# Reading an antibody interface on a Photobacterium protein, one mutation at a time

The starting design is an antibody Fv, a pair of VH and VL domains, modelled against a largely helical patch of a DUF5062 domain-containing protein from Photobacterium.

Target sequence: MKKTKNEAKLLKKALEIGFAFAKKQGFGDLDRSVGSTDRVECIYRLLVDCKQITPLAVDQEDGVHMKHKLVLWISRLLPPDHELLN

Starting design: VH: EVQLVESGGGLVKPGGSLRLSCAASGFTFSDYWMHWVRQTPEKRLEWVATINPDGSRTYFPDSVKGRFTISRDNAKNSLYLQMNSLRAEDTAVYYCARDSLDSPELSGYGMSVWGQGTTVTVSS VL: DIVMTQTPLSLSVTPGQPASISCKSSQRLVRIGGGSRVNWYLQKPGQSPQLLIYYTDIRFSGVPDRFSGSGSGTDFTLKISRVEAEDVGVYYCMQYVRYPYTFGGGTKVEIK

This is the structural model for those sequences.
Amino acid sequence: MKKTKNEAKLLKKALEIGFAFAKKQGFGDLDRSVGSTDRVECIYRLLVDCKQITPLAVDQEDGVHMKHKLVLWISRLLPPDHELLN
Amino acid sequence: EVQLVESGGGLVKPGGSLRLSCAASGFTFSDYWMHWVRQTPEKRLEWVATINPDGSRTYFPDSVKGRFTISRDNAKNSLYLQMNSLRAEDTAVYYCARDSLDSPELSGYGMSVWGQGTTVTVSS
Amino acid sequence: DIVMTQTPLSLSVTPGQPASISCKSSQRLVRIGGGSRVNWYLQKPGQSPQLLIYYTDIRFSGVPDRFSGSGSGTDFTLKISRVEAEDVGVYYCMQYVRYPYTFGGGTKVEIK
């Protein structure tokens, strides 16, 4: 899987926005409660459950593919002039 | 029910000014990116302006940049378009439109809710 | 600016028959996750535009599955598998890859 330009920064942004989205959806402050689980997996599953992204195939449900899904999610929805997309 | 209602259109002479308003209801207005799109008499659609949820970022095509200003009053659930130095080519139906997502940082995937439009005619 | 060119300018379609509308961009439109930032809108007579397809091929909520989008690079297509009377109107493509956002010139679809 090829890395997207600015992938690490995009992932950080995706997690930030994902936890804000969770709060708006009524899940409270999930970032404070996720200490026993990977933050990436938490947001990935939330977005699948809320139909914001499609689930990975069962044999591809790992951390690398989840990170990429979150990066793609943000890349498709950020304003077109966003510095991370250029 | 999500609704956008434009007002303030009318007849104006070249060089004149108009202020359009868009009243929003049925959703949390302050969470959404908002747009103005116009439709010319030839039925072409032209994007006119975009504003982010807190009003800190605005965007315009070169054809209106410097003449038009987009603003919002989130306490009044209202979007505005101030049009100055109007020209005949600004004659159009002006639509208020809401983007698809309620996020300050995500503009979304395009204008998913449109108002009914208000007509601006610029003529001598 | 990215120019979006639609063909044909008009279609007259027998009810139940397919329709296909082309939109070509003046520049390649980058793909992200299987699609490009291209939308399709329908403006029915006397109405404002309504969103049909976003991100090349994703149907907006409530849009019937007889509508489908496809394309990549510079070539994008909207297909209606079986045209119904309620599908009459003007169809527009739009790119939102970069500012300024630009629309195609429109394709009028009529029933004969």

Binder residues always carry a VH or VL label and are numbered sequentially along each chain, not by an antibody scheme. All structures and binding effects here come from a computer model, not from measurements.

CDR-H3 sits at the centre of the interface. VH L106 nestles among target I17, I74, L77 and L78, while the backbones of VH S107 and VH G108 hydrogen bond to that of target L77. CDR-L1 meets the end of a target helix at S75 and R76, and aromatic residues from both chains line the target loop from P79 to D81.

Each design below mutates the template, meaning the best design so far, and is compared with it.

## 1. VL G33D

VL G33, in CDR-L1, only grazes target L72 and R76. Aspartate gives it a short, negatively charged side chain.

The design is predicted to bind more weakly, so the template keeps its glycine. The model cannot place this variant reliably, which leaves the loss unexplained. A nearby arginine is evidently no guarantee that an acid will help.

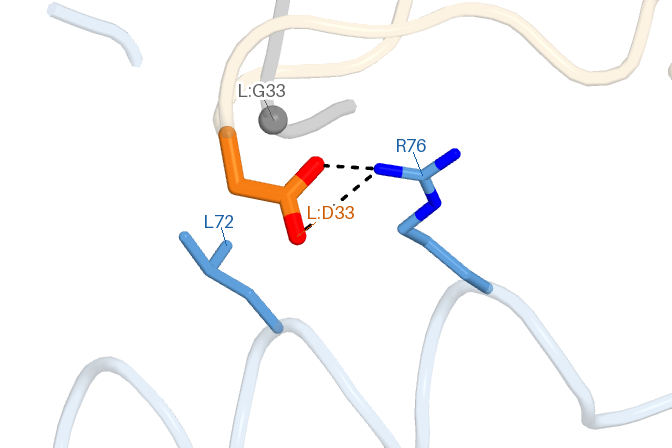
VL G33D near target L72 and R76, with the old side chain in gray, the new one in orange and target residues in blue. In every panel, a dashed line is a polar contact in that particular model; some don't hold up in repeat predictions, and the text doesn't count them.

## 2. VH S107W

VH S107 shares a backbone hydrogen bond with target L77 and rests against target P79. Tryptophan puts a large double ring at this point in CDR-H3.

Computed binding goes down, and serine stays. No dependable pose emerges, but the ring plausibly needs more room than exists where the two backbones meet.

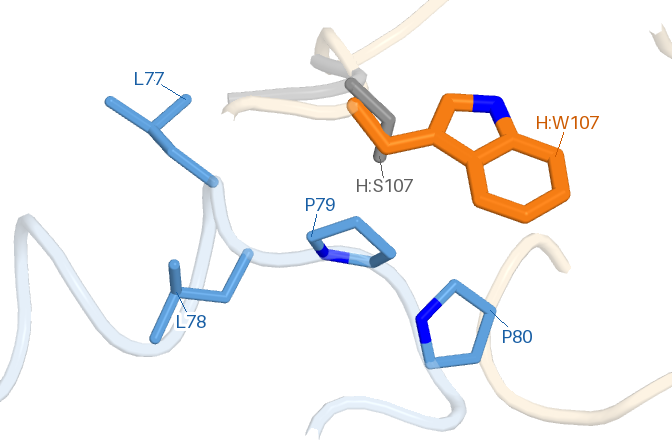
VH S107W beside target L77, L78, P79 and P80.

## 3. VH G108L

Next door, VH G108 also hydrogen bonds to target L77, backbone to backbone. Leucine adds a branched hydrophobic side chain.

This is expected to be a much weaker binder and is set aside. Its placement is uncertain. Glycine permits close approaches and backbone angles that other residues resist, and the loop may depend on either.

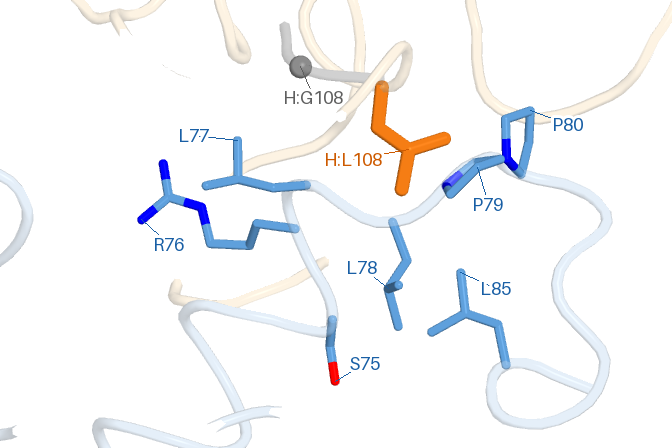
VH G108L laid onto the template's pose, with target S75 through P80 and L85.

## 4. VH D31W

In CDR-H1, VH D31 forms a salt bridge with target K24. Tryptophan trades that charge for a broad aromatic surface.

By the model, the variant is far less likely to bind, and aspartate is retained. With no trustworthy structure to inspect, the lost charge pair is the natural suspect, though added bulk could also contribute.

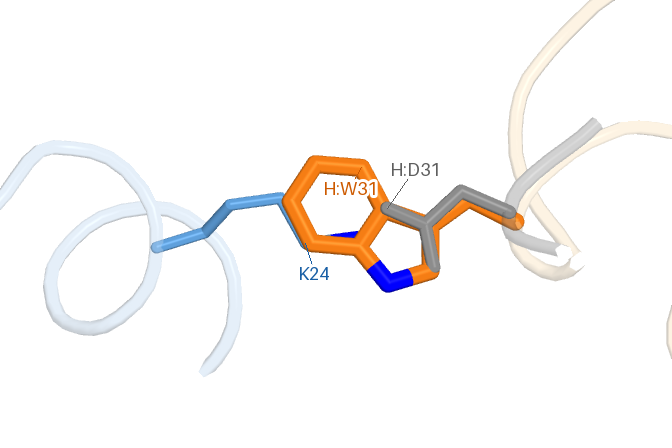
VH D31W laid onto the template's pose, next to target K24.

## 5. VH E105Q

VH E105 has mixed surroundings: it forms a salt bridge with target K13 and touches I17, but also lies near the target's negatively charged E16. Glutamine keeps the shape and removes the charge.

Predicted binding weakens, so the template is unchanged. The model settles on no clear pose. Perhaps the attraction to target K13 outweighs the repulsion from E16 in this template.

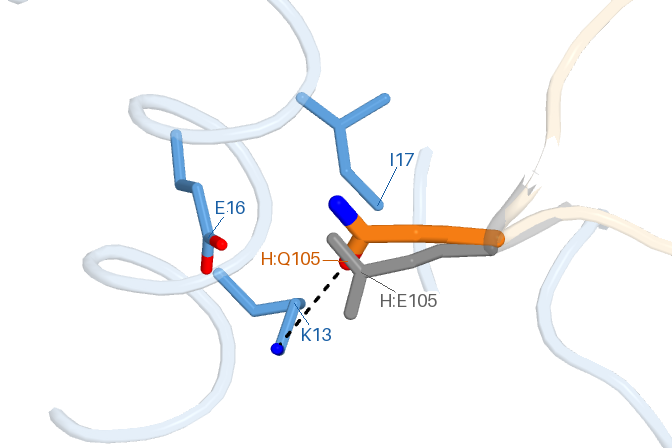
VH E105Q among target K13, E16 and I17.

## 6. VL Y55F

VL Y55, in CDR-L2, lies against target R76. Phenylalanine preserves the ring and drops its hydroxyl.

The result is expected to be a weaker binder, and tyrosine stays. The variant's pose is unresolved, and the template shows no hydrogen bond from this hydroxyl to the target, so the contacts do not explain the loss.

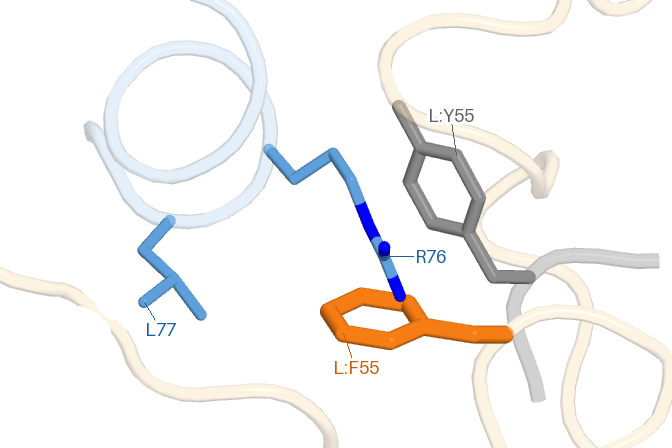
VL Y55F alongside target R76 and L77.

## 7. VH S103I

VH S103, in CDR-H3, makes only glancing contact with target I17. Isoleucine replaces this small polar residue with a larger, nonpolar one.

The design is predicted to bind more tightly and becomes the template. VH I103 now leans on target F21. Elsewhere, VH L106 gains contact with target W73, and VH S107 adds a hydrogen bond to the backbone of target L77. Covering the phenylalanine ring probably extends the hydrophobic centre of the interface and may help seat the loop.

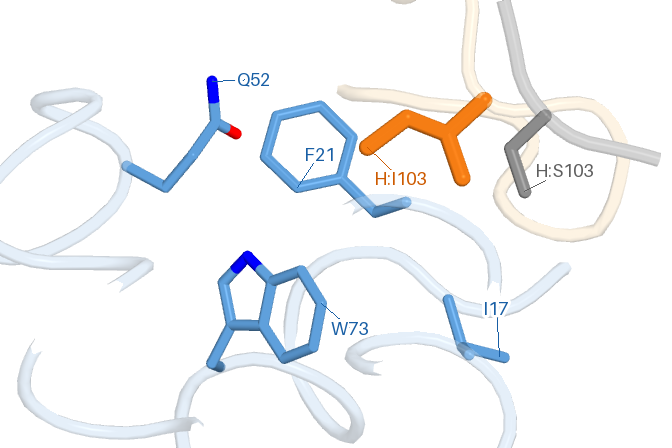
VH S103I with target I17, F21, Q52 and W73.

## 8. VL R31N

VL R31, in CDR-L1, has no consistent contact with the target. Asparagine is shorter and uncharged.

Computed binding goes up, and the mutation joins VH S103I in the template. The asparagine finds no steady partner either, although VH Y109 now touches target L77. The contacts offer no direct explanation. One possibility is that less positive charge suits a loop facing target R76.

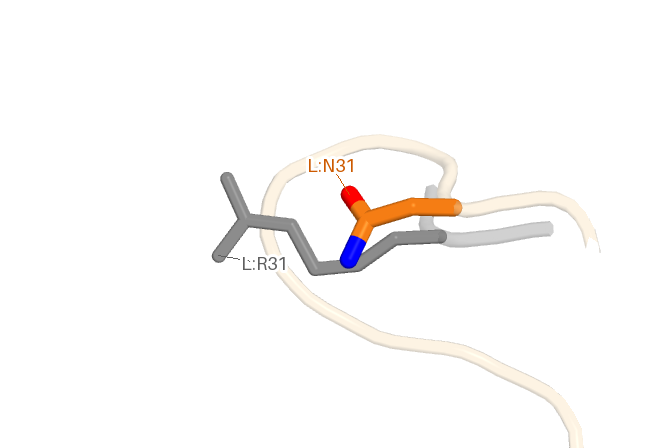
VL R31N, with no target residue close enough to be drawn.

## 9. VH S107W

On the updated template, VH S107 still pairs with the backbone of target L77 and touches P79. It is again replaced by tryptophan.

The variant is predicted to bind much more weakly and is dropped. It yields no reliable pose, and crowding at the backbone contact remains the likely problem.

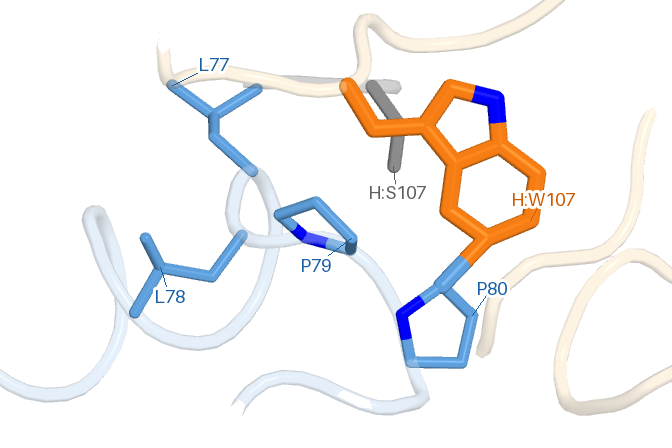
VH S107W with the target stretch from L77 to P80.

## 10. VH L101A

VH L101, in CDR-H3, sits against target L77. Alanine trims its side chain to a methyl group.

Computed binding is essentially unchanged, and the template keeps leucine. VH A101 has no lasting contact with the target, which suggests that the leucine's contribution is small. A residue can touch the target without carrying much of the load.

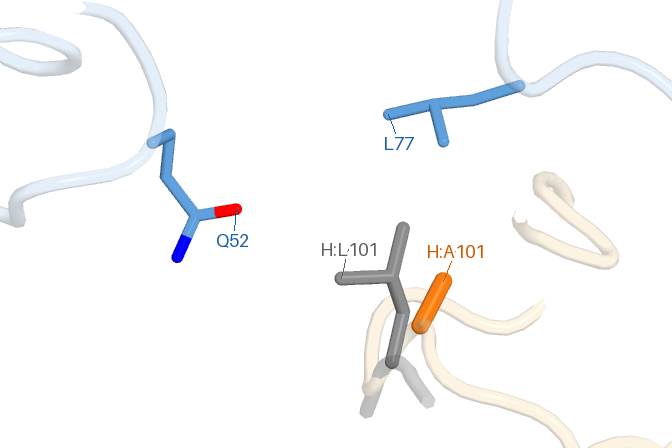
VH L101A near target Q52 and L77.

## 11. VH G108M

VH G108, a backbone partner of target L77, now becomes methionine, which is unbranched and more flexible than leucine.

The model rates this design far less likely to bind, so glycine remains. No convincing pose is found. Side-chain flexibility apparently cannot make up for added bulk or lost backbone freedom here.

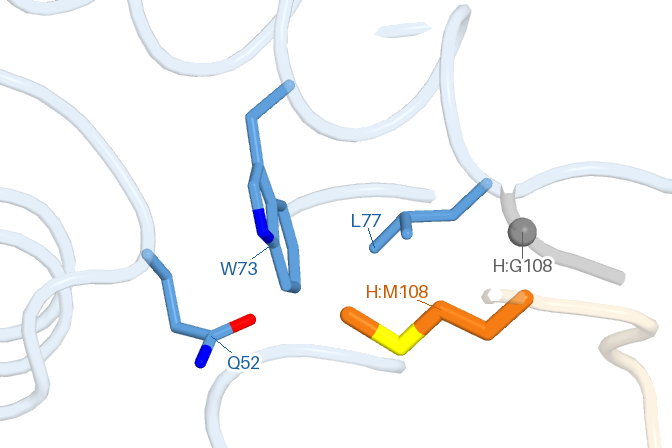
VH G108M with target Q52, W73 and L77.

## 12. VH I103N

VH I103 rests on target F21. Asparagine is roughly similar in size but ends in a polar amide.

Computed binding falls sharply, and isoleucine is kept. VH N103 merely brushes target I17, as serine did. VH L106 loses target W73 and VH Y109 loses target L77, while VH E105 regains a salt bridge to target K13 that the template lacks. Taken with design 7, this suggests that position 103 needs hydrophobic character, and that simply being larger than serine is not enough.

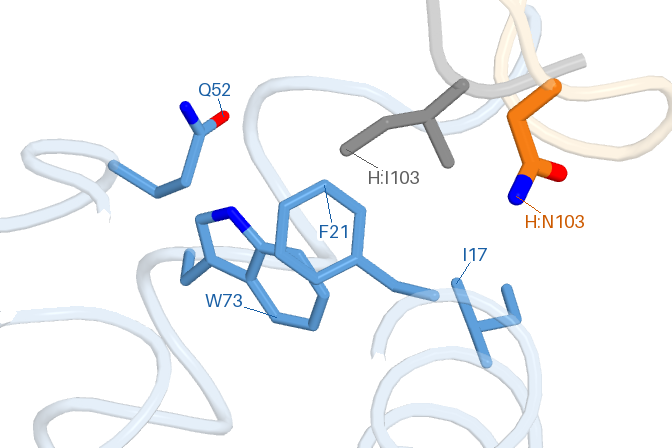
VH I103N with target I17, F21, Q52 and W73.

## 13. VL G33D

In the current template, the backbone of VL G33 hydrogen bonds to target R76. The aspartate from design 1 is introduced here alongside VH S103I and VL R31N.

This time the design is expected to be a stronger binder, and it becomes the template. VL D33 forms a salt bridge with target R76 and lies against L72. Around it, VL N31 hydrogen bonds to target S75, VL I32 reaches target L72, and VL R37 settles against target R76. VH Y109 gives up its contact with target L77.

The same mutation thus has opposite predicted effects in two backgrounds. Removing the nearby VL R31 may free the aspartate to pair with the target, but the backgrounds also differ at VH 103, and no design separates the two influences.

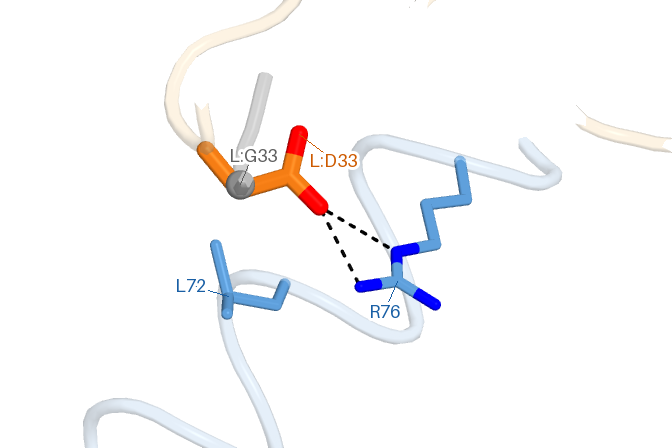
VL G33D beside target L72 and R76.

## 14. VH S107W

VH S107 now holds the backbone of target L77 through both its own backbone and its hydroxyl, and still touches target P79. Tryptophan takes its place on this template.

Predicted binding is much weaker, so serine is retained. The pose is again uncertain. Tryptophan lacks the hydroxyl, and its poor showing in all three backgrounds points to a local problem of fit.

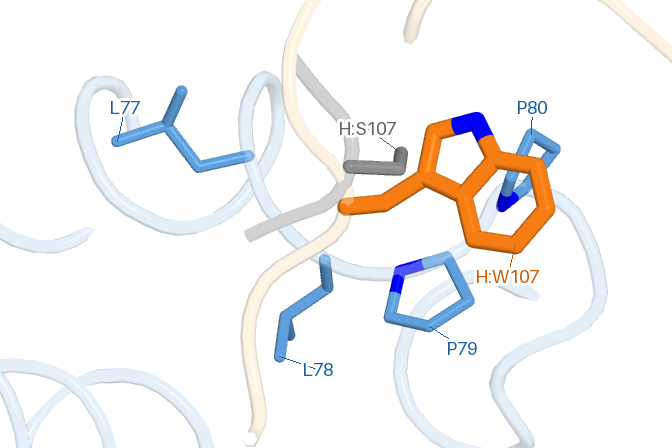
VH S107W next to target L77, L78, P79 and P80.

## 15. VH L106F

VH L106 is surrounded by target I17, W73, I74, L77 and L78. Phenylalanine is also hydrophobic, but larger and flatter.

The design is predicted to bind far more weakly, and leucine stays. The ring touches the same target residues, and VH Y109 regains target L77. However, VH S107 loses its side-chain hydrogen bond to target L77, and VL R37 no longer rests against target R76. The ring may fit only by nudging its neighbours out of position.

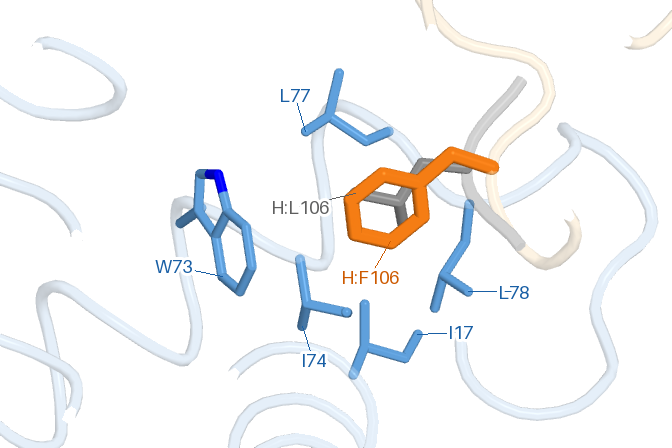
VH L106F among target I17, W73, I74, L77 and L78.

## 16. VH G108I

VH G108 retains its backbone hydrogen bond to target L77. Isoleucine brings a side chain that branches right beside the main chain.

Computed binding drops steeply, and the mutation is not kept. The model offers no firm placement. As with leucine and methionine, crowding or backbone strain is the probable cause.

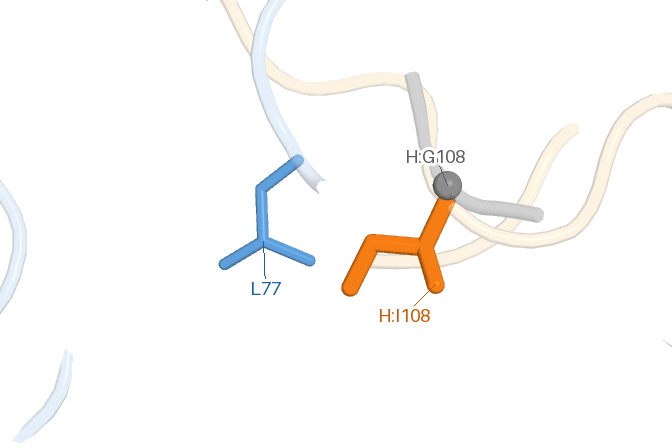
VH G108I beside target L77.

## The best design and what the target wants

The best of the series is design 13, which carries VH S103I and VL R31N/G33D. It is predicted to bind far more tightly than the starting design, and the model is confident about its interface.

Final design: VH: EVQLVESGGGLVKPGGSLRLSCAASGFTFSDYWMHWVRQTPEKRLEWVATINPDGSRTYFPDSVKGRFTISRDNAKNSLYLQMNSLRAEDTAVYYCARDSLDIPELSGYGMSVWGQGTTVTVSS VL: DIVMTQTPLSLSVTPGQPASISCKSSQRLVNIDGGSRVNWYLQKPGQSPQLLIYYTDIRFSGVPDRFSGSGSGTDFTLKISRVEAEDVGVYYCMQYVRYPYTFGGGTKVEIK

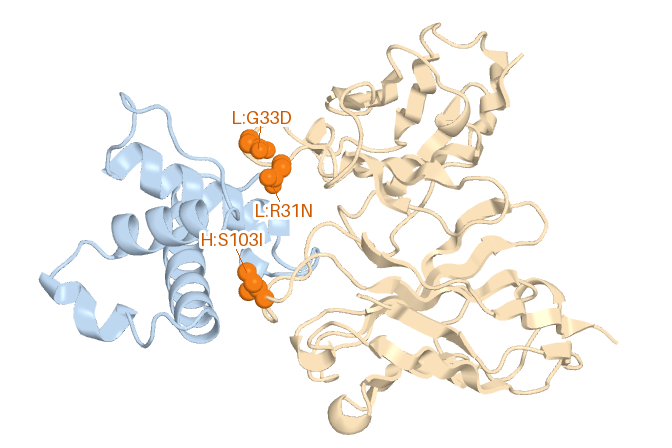
The whole final complex, with the target in pale blue, the binder in pale orange and the side chains that differ from the start as orange spheres.

The predictions favor a CDR-H3 that combines well-fitted hydrophobic side chains with close backbone contact. That means leucine at VH 106 in the cluster around target I74 and L77, isoleucine at VH 103 against target F21, and serine and glycine at VH 107 and 108 along the backbone of target L77. VH 101 appears more forgiving, since alanine does about as well as leucine.

Around this centre, the model favors acids facing the target's basic residues: VH D31 at target K24, and VL D33 at target R76, the latter only with the other two mutations in place. It prefers asparagine to arginine at VL 31 and, in the starting background, favors keeping VL Y55 and VH E105. VL R37 holds the end of the target helix, while VH W33, VH Y59, VL Y99 and VL Y101 line target P79 to D81, though no mutation tests these.

The changes to avoid, by these predictions, are bulky residues at VH 107 or 108, phenylalanine at VH 106, a small polar residue at VH 103, and tryptophan in place of the acid at VH 31.